Refining a nanobody against an HxlR-like helix-turn-helix protein

The surface covered by this nanobody belonged to an HxlR-like helix-turn-helix protein from Pseudomonadota. It comprised a threonine-bearing loop flanked by charged residues, strands displaying histidine and methionine, a proline-containing loop and the start of a helix.

Target sequence: MLQGRWKLPILFRLYADTTLRTLELKRSLAGISQKMLTQHLRELQADGLIHRMELPGTVRGVAYALTEMGQGLVPVLTSAREFSIRFAAKHATVTRSARSEAGSRQHR

Starting nanobody: QVQLVEYGGGSVQAGGYLRLSCVASGSISSIILTGWYRQAPGKERELVASISSRGRPLYADSVKGRFTISRDNAKNTVYLQMNSLKPEDTAVYYCAAAHRGESVEWYWGQGTQVTVSS

Residues are numbered sequentially along each chain, not by an antibody scheme. Binding was never measured, and all structures and outcomes came from computational prediction. Each variant was made from the working design, the best found up to that point.

The first variant combined Ile32Leu and Leu33Thr in the binder's CDR1 loop. Ile32 rested on target Thr18 and Thr19, while Leu33 grazed Thr19. Against the starting design, predicted binding was judged far worse. No reliable pose emerged, and the two changes could not be told apart.

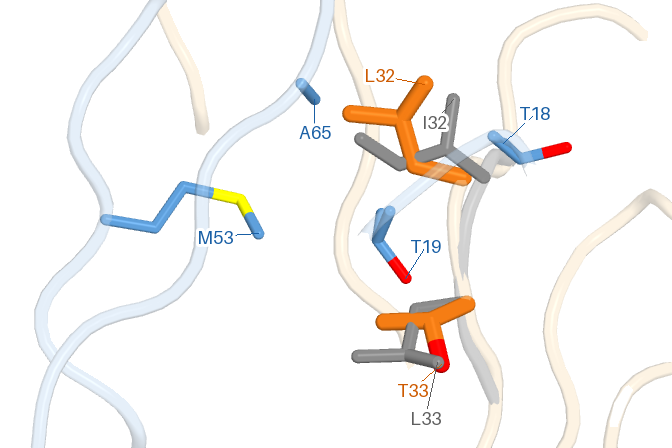
Ile32Leu and Leu33Thr overlaid on the earlier pose near target Thr18 and Thr19, with old side chains gray, new ones orange and target residues blue. Only one of the repeated predictions is pictured each time, with dashes for its possible hydrogen bonds; the text counts only contacts that most of the models share.

Arg54Lys and Arg56Met altered CDR2. Arg54 hydrogen-bonded to the backbone of target Tyr15 and Ala16, and Arg56 lay against Asp17 and formed a salt bridge with Glu24. Computed affinity came out far behind the working design, with no dependable pose. Lysine offers fewer hydrogen bonds than arginine and methionine has no charge, so either loss may have mattered.

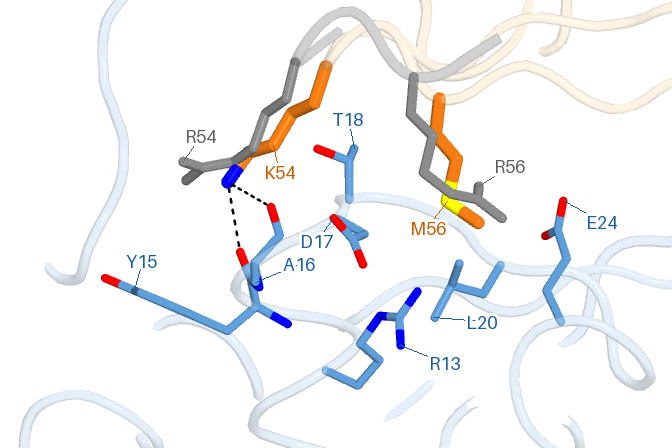
Arg54Lys and Arg56Met near target Tyr15, Ala16, Asp17 and Glu24.

In CDR3, Ser103Thr changed a residue that brushed target His51, and Trp106Phe one that lay on Pro56. The target was predicted to find this variant a much looser partner. Its placement was uncertain, but the smaller ring may have covered the proline less well.

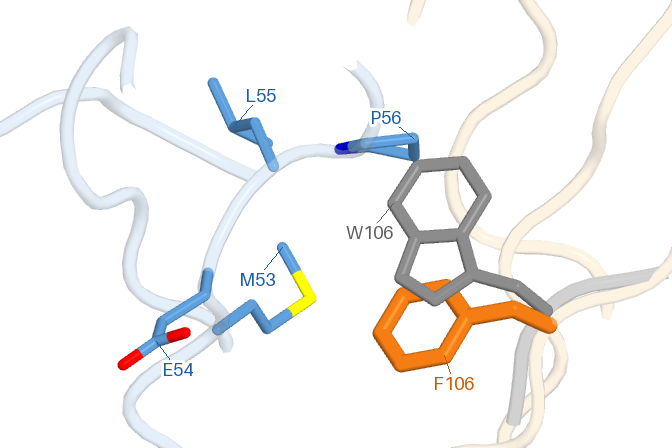
Trp106Phe overlaid on the earlier pose near target Leu55 and Pro56.

Val104Ala shortened a CDR3 side chain nestled against target His51 and Met53. Modelled binding was judged far worse, and no clear pose remained. The two lost methyl groups probably supplied important packing against the strand.

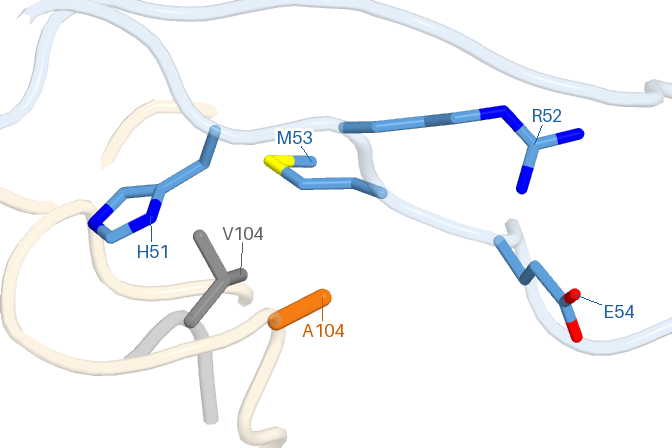
Val104Ala beside target His51 and Met53.

Leu33Val and Glu102Asp shortened residues in marginal contact with target Thr19 and His51, respectively. Predicted affinity fell behind that of the working design. The pose was unreliable, and such faint original contacts did not explain the loss.

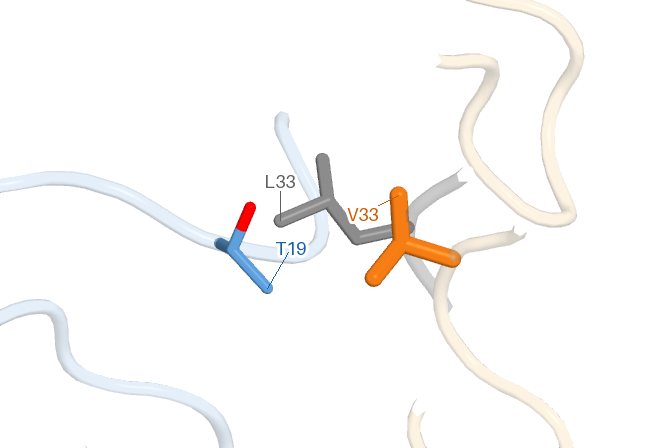
Leu33Val beside target Thr19.

Ile32Leu was then tried alone, at the position over target Thr18 and Thr19. It was predicted to make a tighter partner and entered the working design. Leucine kept both contacts and reached Ala65, perhaps because it branches farther from the backbone. Elsewhere, binder Leu47 gained a backbone hydrogen bond to target Gly57 and packing against Thr58, while binder Arg56 lost its packing on Asp17. This result implicated Leu33Thr in the first variant's loss.

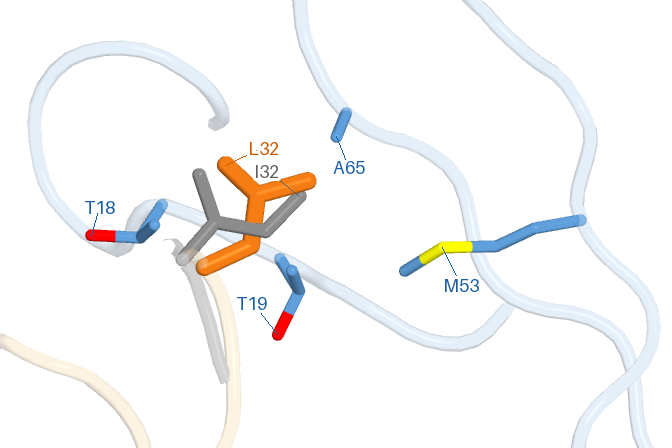
Ile32Leu among target Thr18, Thr19 and Ala65.

Ser52Gln and Leu58Phe enlarged two CDR2 residues, the first skimming target Asp17 and Thr19, the second Arg21. Against the new working design, computed binding was judged far worse. Crowding was a possible cause, though no trustworthy pose was available to show it.

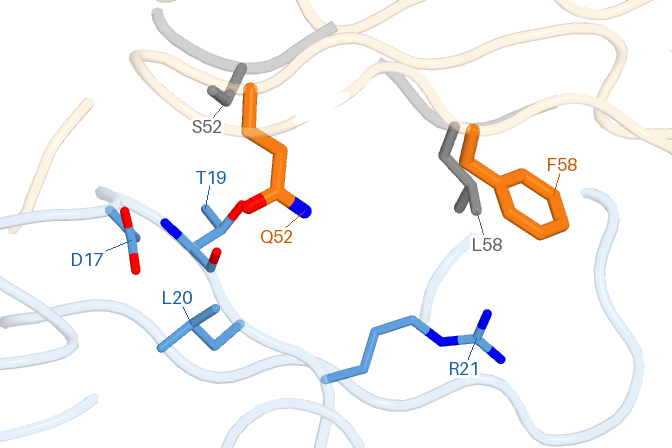
Ser52Gln and Leu58Phe overlaid on the earlier pose near target Asp17, Thr19 and Arg21.

Leu33Ala trimmed a side chain that only grazed target Thr19 and Leu55. Predicted affinity came out far behind, without a settled pose. The position mattered more than its contacts implied, perhaps because a longer side chain filled space or supported CDR1.

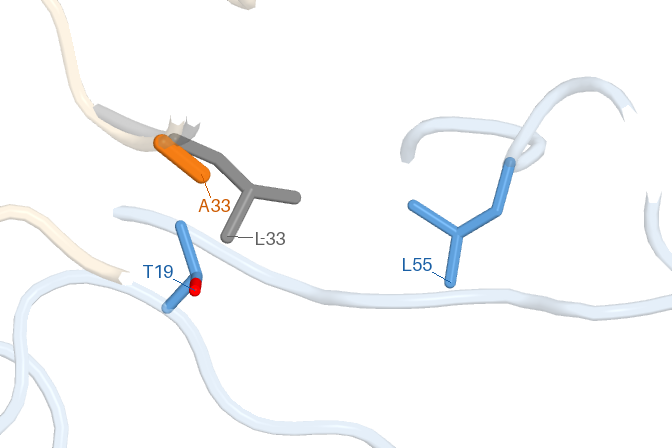
Leu33Ala overlaid on the earlier pose near target Thr19 and Leu55.

Ser30Met was paired with Gly101Tyr. Ser30 brushed target Glu68, and the backbone of Gly101 hydrogen-bonded to His51. The pair was expected to make a much looser partner, and the binder could not be placed reliably. A bulky ring in place of glycine may have disturbed CDR3, although neither change was isolated.

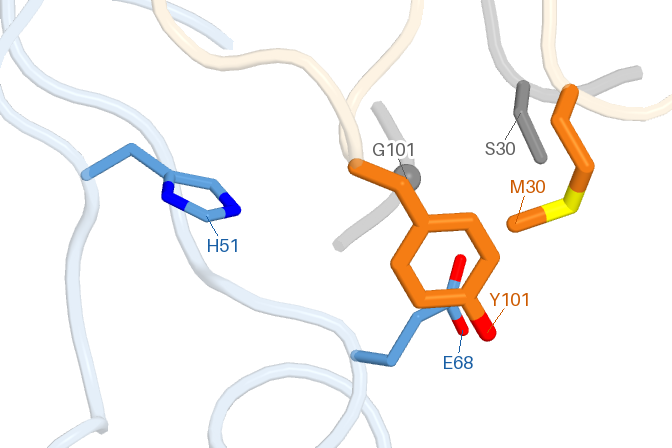
Gly101Tyr and Ser30Met overlaid on the earlier pose near target His51 and Glu68.

Ser30Asn and Val104Thr revisited the faint contact with target Glu68 and the packing against His51 and Met53. Predicted binding was judged far worse, with no convincing pose. Threonine resembles valine in shape, so its hydroxyl may have been unwelcome in a nonpolar contact, but Ser30Asn could also have contributed.

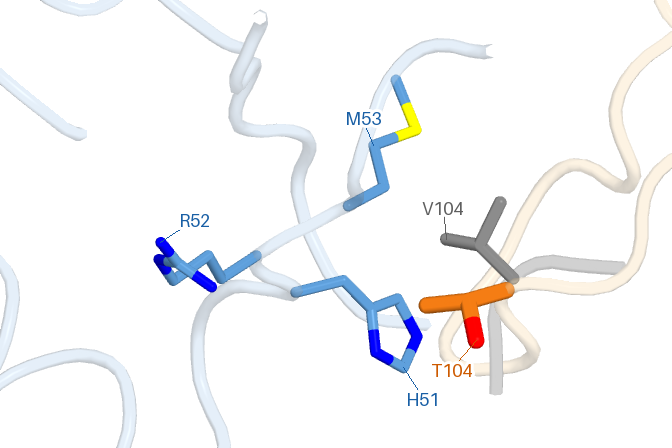
Val104Thr overlaid on the earlier pose near target His51 and Met53.

Arg54Leu came with Ser103Gly. Arg54 bonded to the backbone of target Tyr15 and Ala16 and now leaned on Asp17, while Ser103 skimmed His51. Modelled affinity came out far behind, and the pose was unresolved. Leucine's side chain cannot donate hydrogen bonds, and glycine may have loosened CDR3.

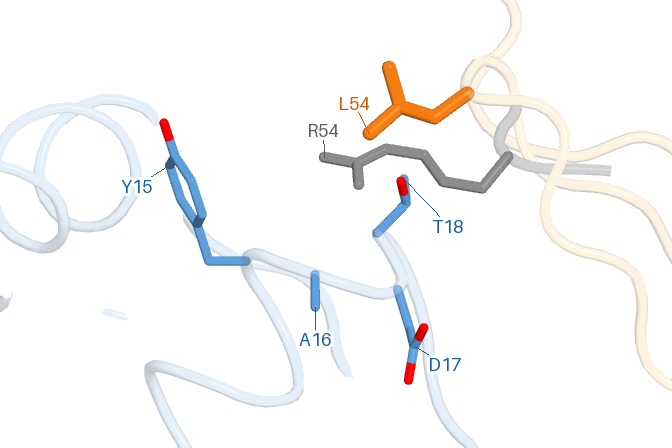
Arg54Leu beside target Tyr15, Ala16 and Asp17.

Arg54Ser and Val104Leu replaced that same backbone-binding arginine and the valine against target His51 and Met53. The target was predicted to find this a far looser partner. No firm pose formed. Serine was probably too short to replace arginine, and leucine may have fitted the valine's site poorly.

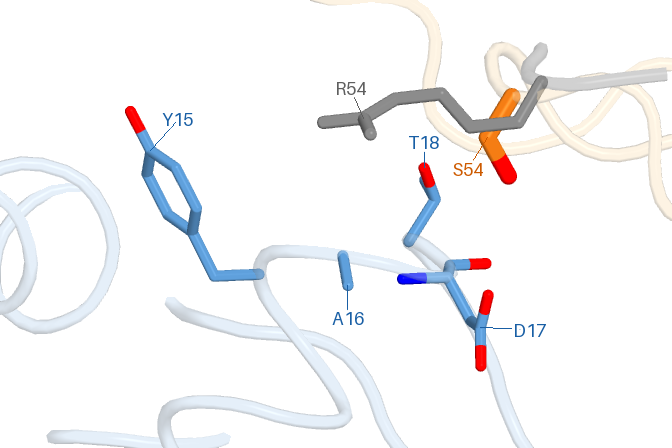
Arg54Ser beside target Tyr15, Ala16 and Asp17.

Trp106Phe was next tested alone, where the tryptophan covered target Leu55 and Pro56. Computed binding was judged far worse, leaving no credible pose. An aromatic ring was apparently not enough, and the loop seemed to need tryptophan's broader face.

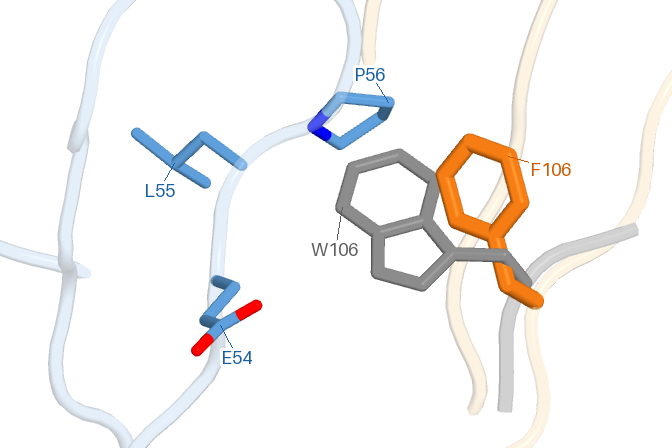
Trp106Phe overlaid on the earlier pose near target Glu54, Leu55 and Pro56.

Leu32His was combined with Arg100Lys. Leu32 contacted target Thr18, Thr19 and Ala65. Arg100 lay along Thr67, Glu68 and Gln71, hydrogen-bonding to Gln71 and the Leu66 backbone. Predicted affinity fell far behind, with placement uncertain. Histidine may have spoiled the packing, or lysine may have failed to bridge both of arginine's partners.

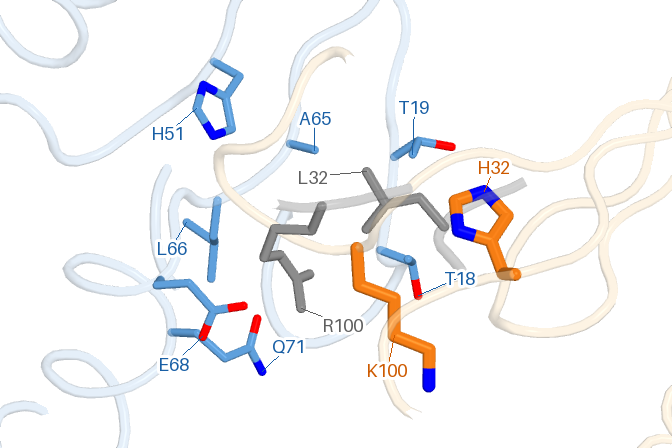
Arg100Lys and Leu32His overlaid on the earlier pose near target Thr19, Ala65, Leu66 and Gln71.

Leu58His and Ser103Thr changed residues that scarcely reached target Arg21 and His51, respectively. The variant was predicted to be a tighter partner, and both changes were carried forward. His58 pressed against Arg21 and hydrogen-bonded to it, whereas Thr103 stayed peripheral. Histidine's ring can accept a hydrogen bond, unlike leucine or phenylalanine, which offered a plausible reason, although its effect was not isolated.

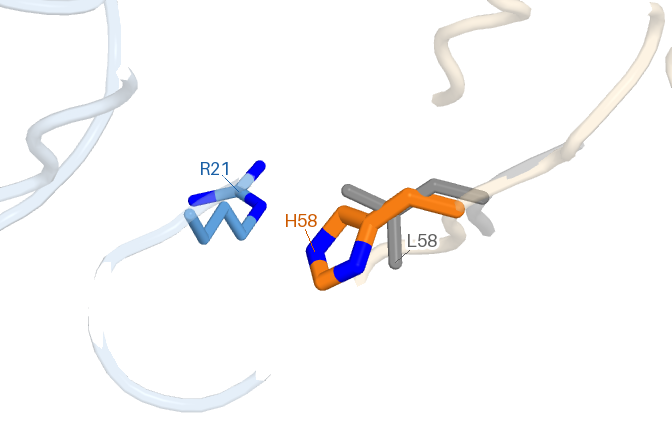
Leu58His beside target Arg21.

Leu33Glu and Ser52Thr followed. Leu33 lightly touched target Thr19 and Leu55, as Ser52 did Asp17, Thr18 and Thr19. Modelled binding was judged better, and both joined the working design. Glu33 hydrogen-bonded to Thr19 and formed a salt bridge with Arg21, while Thr52 remained marginal. Binder His58 also gained packing and a hydrogen bond with target Glu24. Glutamate plausibly supplied reach and charge that threonine, valine and alanine had lacked, though the gain belonged to the pair.

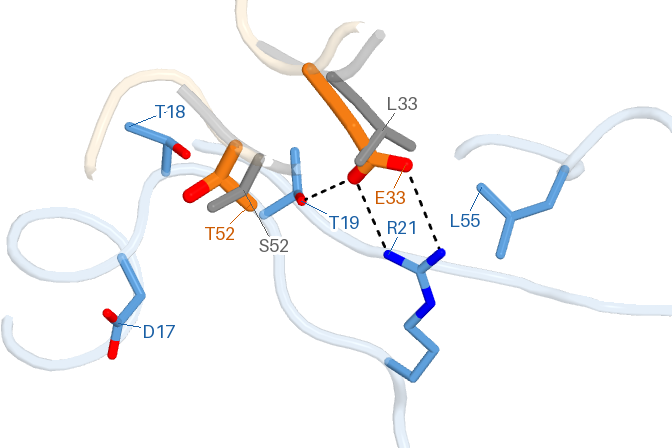
Leu33Glu and Ser52Thr near target Asp17, Thr19 and Arg21.

Gly101Asp added a side chain where the binder's backbone bonded to target His51. Predicted affinity came out behind the working design. The hydrogen bond disappeared and Asp101 only grazed His51, suggesting that glycine's small size or flexibility had allowed the close approach.

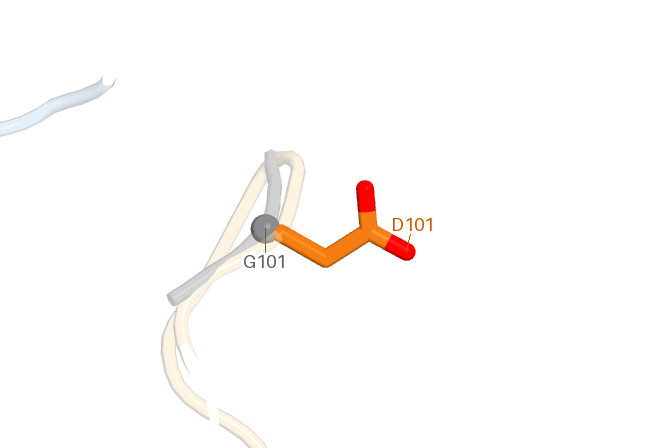
Gly101Asp in the binder, with no target residue near enough to be drawn.

Glu33Gln and Thr103Ile changed the partner of target Thr19 and Arg21 and a residue skirting His51. The result was expected to be a much looser partner. Gln33 kept the Thr19 hydrogen bond but lost the salt bridge, and Ile103 made no steady contact. Binder Leu47 lost its hold on target Gly57 and Thr58, and binder Arg54 its bond to Ala16, while binder Glu44 came against Thr58. Losing the charge was a likely cause, but isoleucine may have shared the blame.

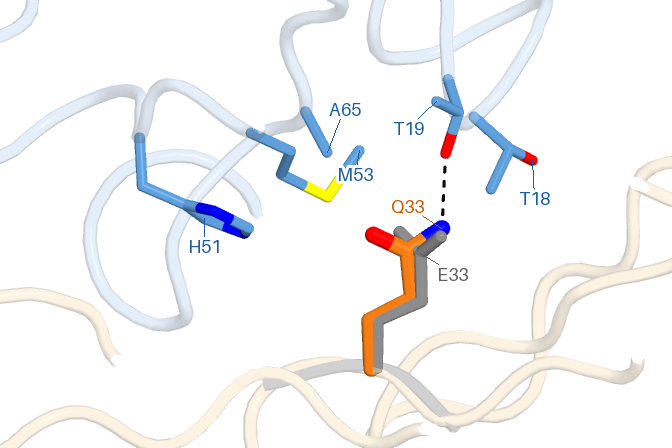
Glu33Gln near target Thr18 and Thr19, with the earlier binder overlaid on the new pose.

The best design overall carried Ile32Leu, Leu33Glu, Ser52Thr, Leu58His and Ser103Thr. Its predicted binding was far better than that of the starting nanobody, and its interface was modelled with moderate confidence.

Final nanobody: QVQLVEYGGGSVQAGGYLRLSCVASGSISSILETGWYRQAPGKERELVASITSRGRPHYADSVKGRFTISRDNAKNTVYLQMNSLKPEDTAVYYCAAAHRGETVEWYWGQGTQVTVSS

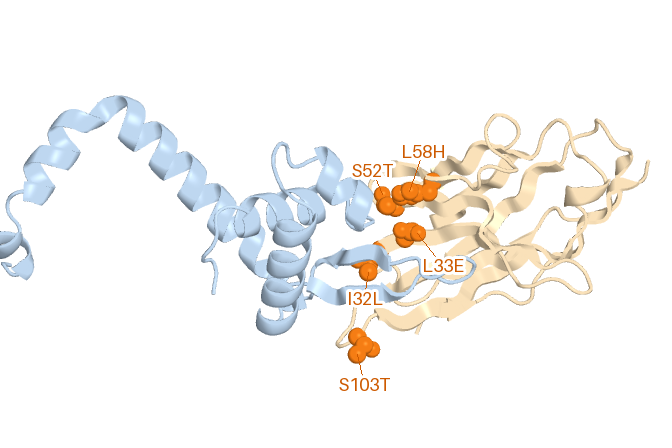
The final complex, with the target pale blue, the binder pale orange and the changed side chains as orange spheres.

Around the target's threonine loop, the predictions favored leucine at binder position 32 to pack against Thr19 and Ala65, a long acidic side chain at 33 for Thr19 and Arg21, and histidine at 58 for Arg21 and Glu24. The last two were gained only alongside Thr52 and Thr103, respectively. Arginines, replaced only in paired changes, appeared best retained: Arg54 for the target's Ala16 backbone, Arg100 for Leu66 and Gln71, and Arg56, which finally formed a salt bridge with Asp17 despite lying near the like-charged target Arg13.

Along the target's strand and proline loop, the predictions favored glycine at binder position 101 for the backbone bond to His51, valine at 104 against His51 and Met53, and tryptophan at 106 over Pro56. Framework residues Tyr37 and Trp108 also covered that proline, and Leu47 held the loop just beyond it. They disfavored short side chains at 33, a side chain at 101, and smaller residues at 104 or 106, even a substitution as conservative as phenylalanine for tryptophan.